Q: A glutamate sits on a strand of the target, with aromatic side chains nearby. The target is a bacterial cupin type-2 domain-containing protein, possibly just one domain of it, and the binder is a nanobody.

Target sequence: MSHKTDAVLLQPSQMKERIPGPGGERFHIGLLRGELQVELYVPENEDLQKPHSRDECYVVIQGSGRFVMGDQIVPFEAGDFLFVPAGMEHRFIDFGDRLEAWVIFYGPEGGG

Starting nanobody: EVQLVESGGGLVQAGGSLRLSCVASGIIIEDDSMAWYRQPPGNERDWVATIKKEKLKYADSVKGRFTVSRDNAKNTLYLQMNSLEPEDTATYYCWDNFRRIWGQGTLVTVSS

How should the comparisons be read?

A: All structures and binding effects here are computed, and none is measured. Each variant carries one nanobody mutation and is compared with the incumbent, the best design so far. Numbering is sequential along each chain, with no antibody scheme.

Q: What happens on changing arginine 100 to leucine? In CDR3, Arg100 forms a salt bridge with that target glutamate, Glu39, and lies against the target's Phe27, His52 and Phe105.

A: The predicted effect is negative, and the variant cannot be placed reliably on the target. Leucine suits aromatic neighbours, but it probably lacks the reach and charge to satisfy Glu39.

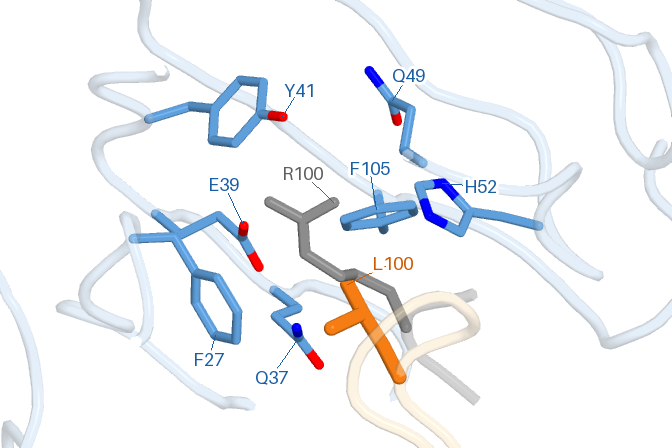
Arginine 100 to leucine near the target's Phe27, Glu39, His52 and Phe105, with the old side chain gray, the new one orange and target residues blue. Here and below, any dashes link polar atoms that lie close in one sampled model; the text follows the consensus of the predictions, so the two can differ.

Q: Asp32 in CDR1 rests against the target's Lys50 and forms a salt bridge with it. What about aspartate 32 to proline?

A: It underperforms in silico, and its position on the target is uncertain. Proline removes the charge and constrains the loop backbone, and either could be responsible.

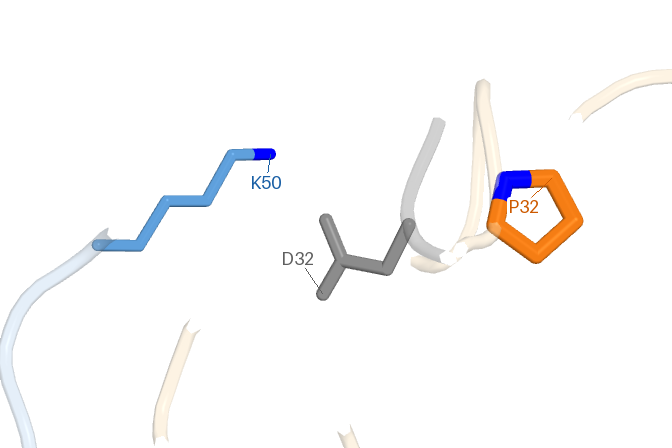
Aspartate 32 to proline, laid onto the earlier design's pose beside the target's Lys50.

Q: Phe98 in CDR3 also lies against the target's Lys50, and their backbones share a hydrogen bond. How does phenylalanine 98 to tryptophan fare?

A: Predicted binding is about unchanged. Trp98 only grazes the target's Gln49, Lys50 and His52, and the binder's Asp32 loses its close fit against Lys50. The larger ring seems to find nothing extra to grip.

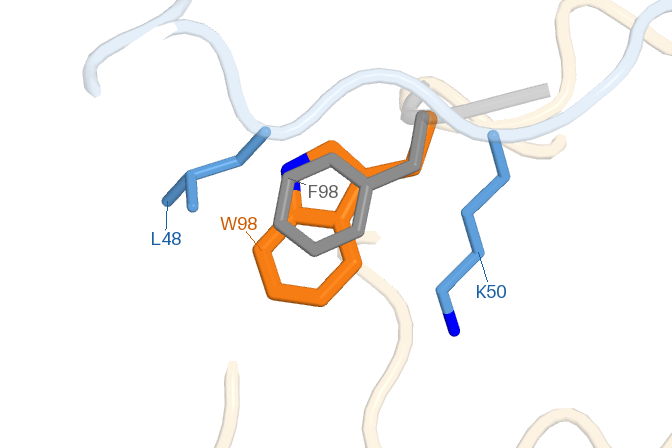
Phenylalanine 98 to tryptophan near the target's Leu48 and Lys50.

Q: And aspartate 32 to glutamate, lengthening the side chain that pairs with the target's Lys50?

A: It ties with the incumbent in silico. Glu32 keeps the salt bridge, though the binder's Thr50 and Lys57 leave the target's Gly23, and Phe98 loses its backbone hydrogen bond. Set beside proline, this suggests that either acid serves here.

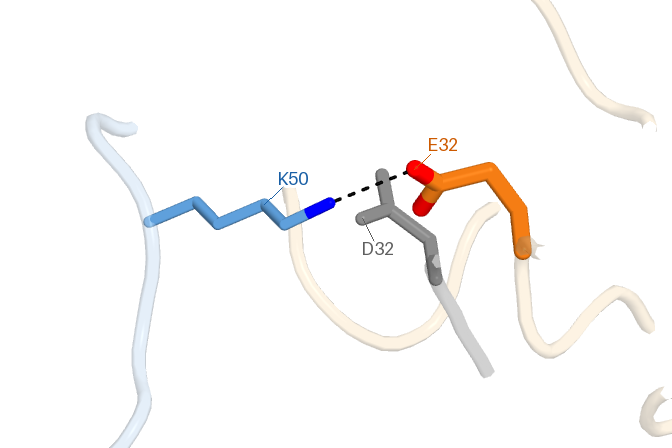
Aspartate 32 to glutamate beside the target's Lys50.

Q: Ile101 in CDR3 touches the target's Ser53. What does isoleucine 101 to phenylalanine do?

A: The predicted effect is neutral. Phe101 keeps Ser53 and reaches the target's Glu109, while the binder's Phe98 meets the target's Leu48. Polar loop residues may offer an aromatic ring little reward.

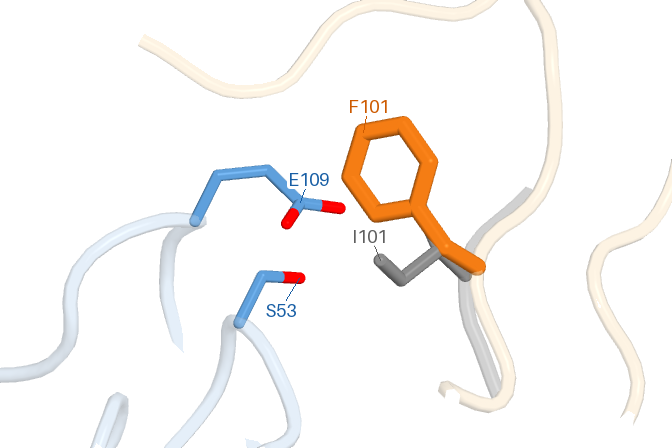
Isoleucine 101 to phenylalanine near the target's Ser53 and Glu109.

Q: What of arginine 100 to phenylalanine, where Arg100 pairs with the target's Glu39 among aromatic rings?

A: This is predicted to destabilize the complex, and no dependable binding arrangement emerges. A ring could complement those neighbours, but like leucine it offers Glu39 no partner. The starting design remains the incumbent.

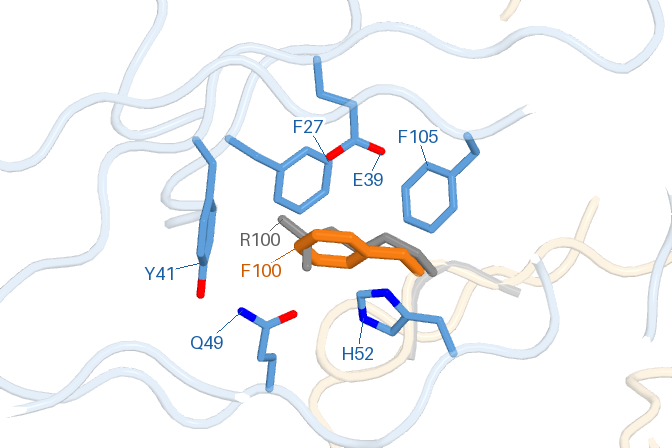
Arginine 100 to phenylalanine near the target's Phe27, Glu39, His52 and Phe105.

Q: In CDR2, Lys57 touches the target's Gly23. What comes of lysine 57 to tryptophan?

A: The variant is predicted to bind much more tightly and becomes the incumbent. Trp57 covers the target's Pro22 and Gly23 and hydrogen-bonds to the Pro22 backbone. Proline and glycine expose a surface that probably suits a flat ring with a hydrogen-bond donor. The binder's Ser33 also gains a hydrogen bond to the target's Glu25, while Asp32 loosens against the target's Lys50 and Thr50 leaves Gly23.

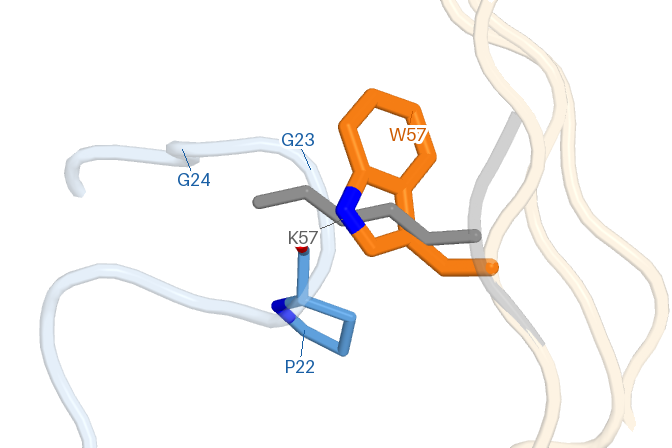
Lysine 57 to tryptophan beside the target's Pro22, Gly23 and Gly24.

Q: Ser33 in CDR1 now bonds to the target's Glu25. How does serine 33 to asparagine compare?

A: The predicted effect is strongly negative, leaving the binding geometry unresolved. Asparagine can donate hydrogen bonds too, but it may be too large for the space that the serine hydroxyl occupies.

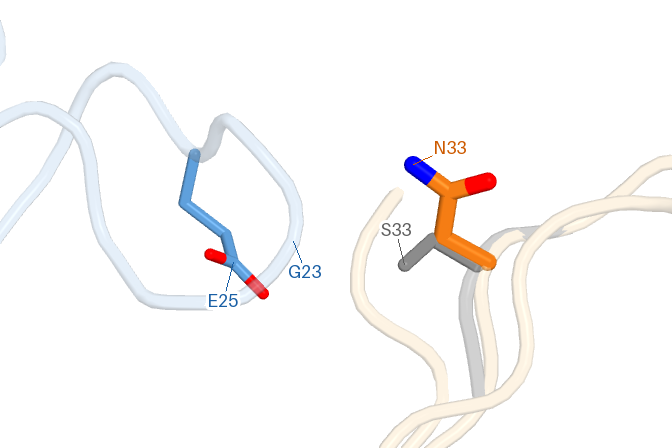
Serine 33 to asparagine near the target's Gly23 and Glu25.

Q: Suppose we change arginine 100 to serine, putting a small polar group where Arg100 meets the target's Glu39 and the rings around it.

A: That underperforms badly in silico, with no trustworthy placement. Serine is presumably too short either to reach Glu39 or to fill the space between the rings.

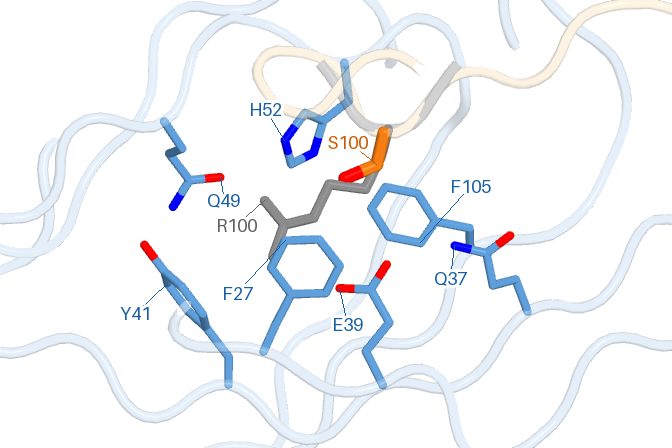
Arginine 100 to serine, laid onto the earlier design's pose near the target's Phe27, Glu39, His52 and Phe105.

Q: And arginine 100 to tyrosine, which brings a ring and a hydroxyl to those same target residues?

A: Much weaker binding is predicted, and how the variant would sit is unclear. Bulk with a neutral donor apparently cannot replace a flexible, positively charged side chain.

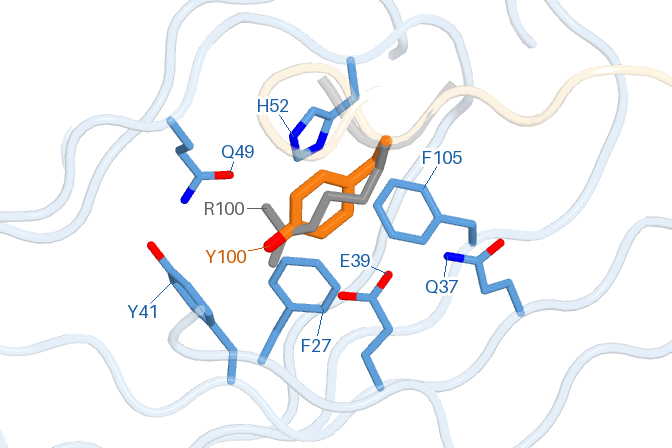
Arginine 100 to tyrosine near the target's Phe27, Glu39, Tyr41, His52 and Phe105.

Q: Phe98 still lies against the target's Lys50, backbone bonded to backbone. What about phenylalanine 98 to aspartate?

A: This is predicted to stabilize the complex, so the mutation joins Trp57 in the incumbent. Asp98 only brushes the target's Lys50 and His52, so direct contacts do not explain the gain. A negative charge near the lysine may help, and the tryptophan result had already suggested that ring size counts for little here.

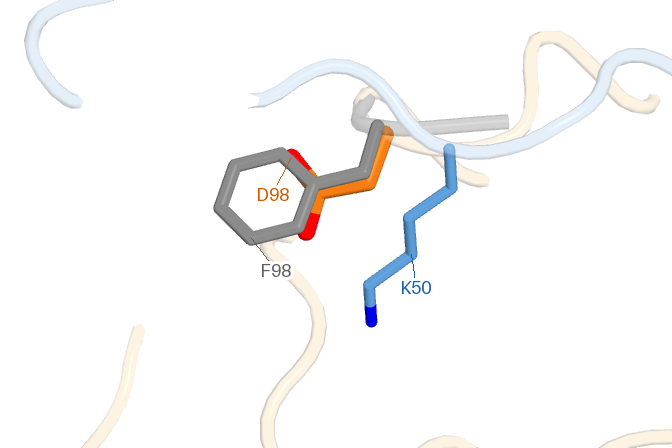
Phenylalanine 98 to aspartate beside the target's Lys50.

Q: Its CDR3 neighbour Arg99 lies against the target's Lys50, bringing two positive charges together. How does arginine 99 to methionine fare?

A: It outperforms the incumbent in silico and is carried forward. Met99 makes only slight contact with the target's Pro51 and His52, while the binder's Ile101 gains contact with the target's Glu109. Relief of charge repulsion is a likelier cause than anything methionine grips.

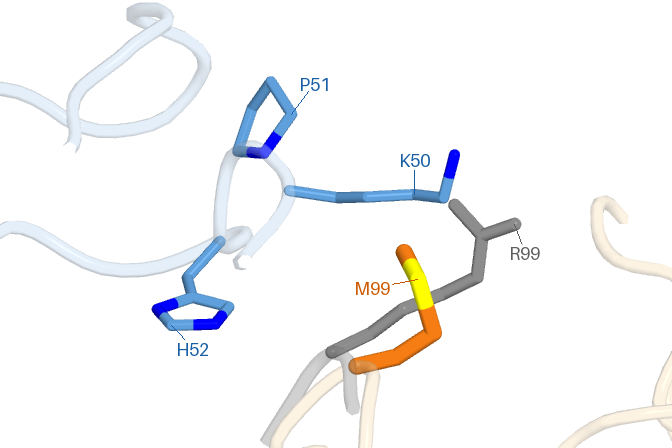
Arginine 99 to methionine near the target's Lys50, Pro51 and His52.

Q: In this incumbent, Lys52 of CDR2 touches the target's Gly23 and hydrogen-bonds to its backbone. What does lysine 52 to proline do?

A: The complex is predicted to be greatly destabilized. Pro52 hardly reaches Gly23, and the binder's Trp57 loses that contact too. Proline cannot donate a hydrogen bond and may also reshape CDR2.

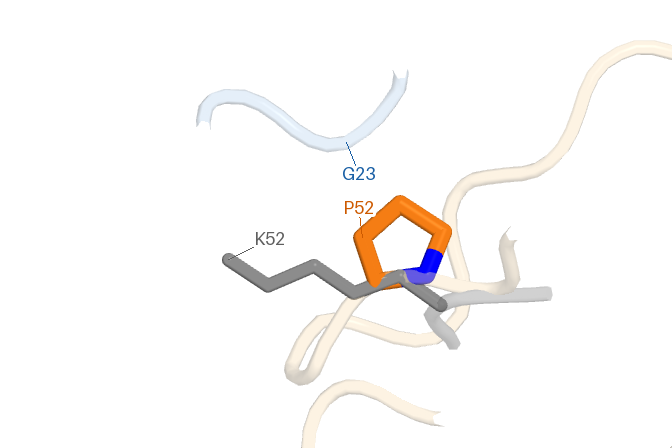
Lysine 52 to proline beside the target's Gly23.

Q: What about arginine 100 to glutamate, reversing the charge that faces the target's Glu39 amid the aromatic rings?

A: The predicted effect is negative and large. Glu100 still lies against the target's Phe27, His52 and Phe105, but now puts like charge beside Glu39. Since the ring contacts survive, charge looks decisive, consistent with the neutral replacements.

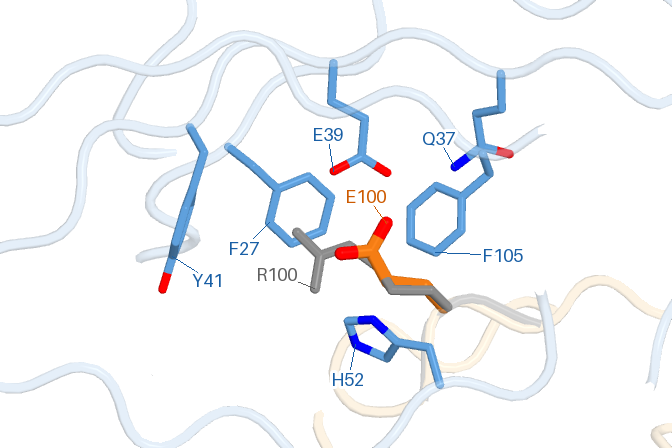
Arginine 100 to glutamate near the target's Phe27, Glu39, His52 and Phe105.

Q: Serine 33 to threonine keeps a hydroxyl where Ser33 bonds to the target's Glu25. What is the result?

A: It is predicted to bind more weakly. Thr33 only skims Glu25, without the hydrogen bond. The added methyl may turn the hydroxyl away, which, together with asparagine, suggests there is little spare room.

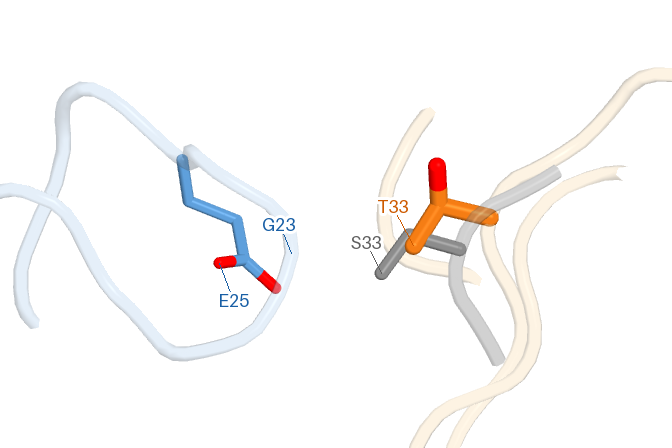
Serine 33 to threonine near the target's Gly23 and Glu25.

Q: The binder's Thr50, in CDR2, now touches the target's Pro22. And threonine 50 to valine?

A: There is no clear change in silico, so the incumbent stays. Val50 keeps the Pro22 contact, suggesting that shape matters more than the hydroxyl. The binder's Asp46 gains a salt bridge with the target's Arg18, and its Asp98 and Trp102 meet the target's Lys50 and Ile29 respectively, all without net predicted benefit.

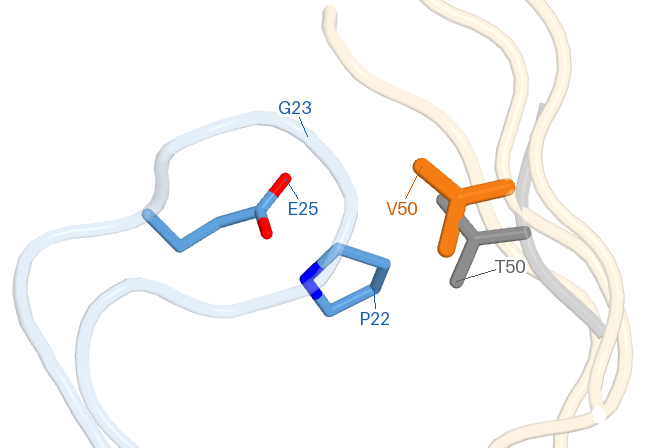
Threonine 50 to valine near the target's Pro22, Gly23 and Glu25.

Q: How does arginine 100 to threonine do, in place of the salt bridge to the target's Glu39 and the contacts with its rings?

A: It underperforms by a wide margin in silico, and its placement is doubtful. Short and uncharged, threonine probably shares serine's shortcomings.

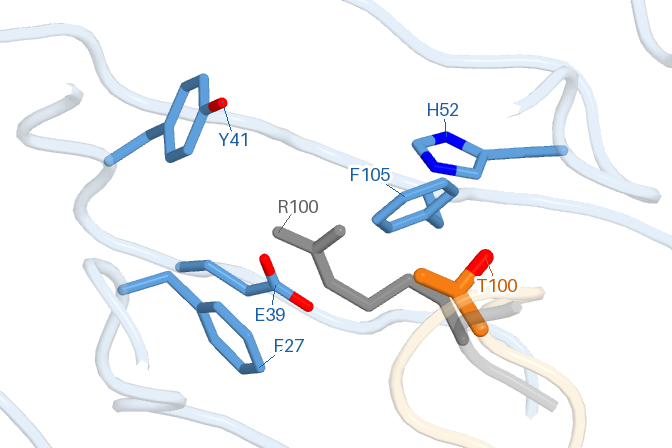
Arginine 100 to threonine near the target's Phe27, Glu39, His52 and Phe105.

Q: Asn97 in CDR3 rests against the target's Glu25 and Phe27. What happens with asparagine 97 to phenylalanine?

A: Far weaker binding is predicted. Phe97 touches the same residues, and the binder's Asp98 and Trp102 gain contact with the target's Lys50 and Ile29 respectively. However, hydrogen bonds are lost from the binder's Lys52 to the target's Gly23, and from the Asp98 backbone to the target's His52. The bulky ring may shift the binder enough to break them.

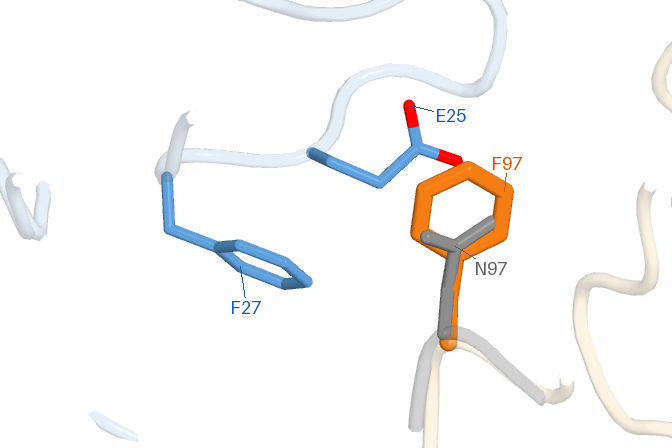
Asparagine 97 to phenylalanine beside the target's Glu25 and Phe27.

Q: Which design is best overall?

A: The one combining lysine 57 to tryptophan, phenylalanine 98 to aspartate and arginine 99 to methionine. It far outperforms the start in silico, and its interface is predicted with confidence.

Final nanobody: EVQLVESGGGLVQAGGSLRLSCVASGIIIEDDSMAWYRQPPGNERDWVATIKKEKLWYADSVKGRFTVSRDNAKNTLYLQMNSLEPEDTATYYCWDNDMRIWGQGTLVTVSS

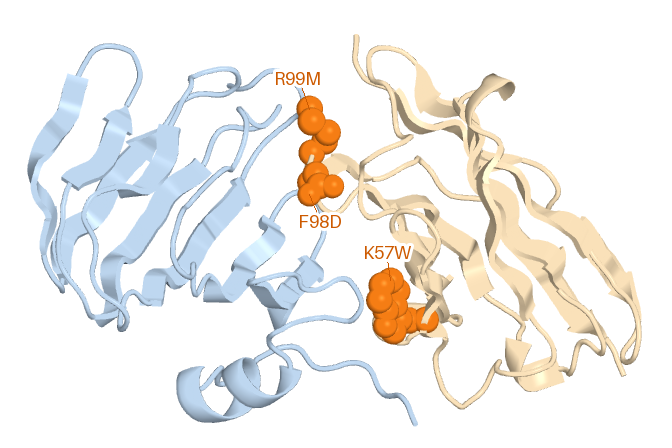
The whole final complex, with the target pale blue, the binder pale orange and side chains that differ from the start as orange spheres.

Q: What does this target want from a binder?

A: The predictions favor arginine at binder position 100, pairing with the target's Glu39 among Phe27, His52 and Phe105. On the target's Pro22 and Gly23 loop, they favor tryptophan at 57 and lysine at 52, both bonding to backbone. Near the target's Glu25, they prefer a small serine at 33 and a compact asparagine at 97. Near its Lys50, they favor aspartate at 98 and uncharged methionine at 99.

The binder's Arg45, Trp47, Trp95 and Trp102 also contact the target's Leu32, Pro22, Phe27 and Ile29 between them, though these positions are untested. Binder positions 50 and 101 tolerate the swaps tried. The predictions argue against replacing Arg100, placing like charges together, adding bulk at 33 or 97, and putting proline at 32 or 52.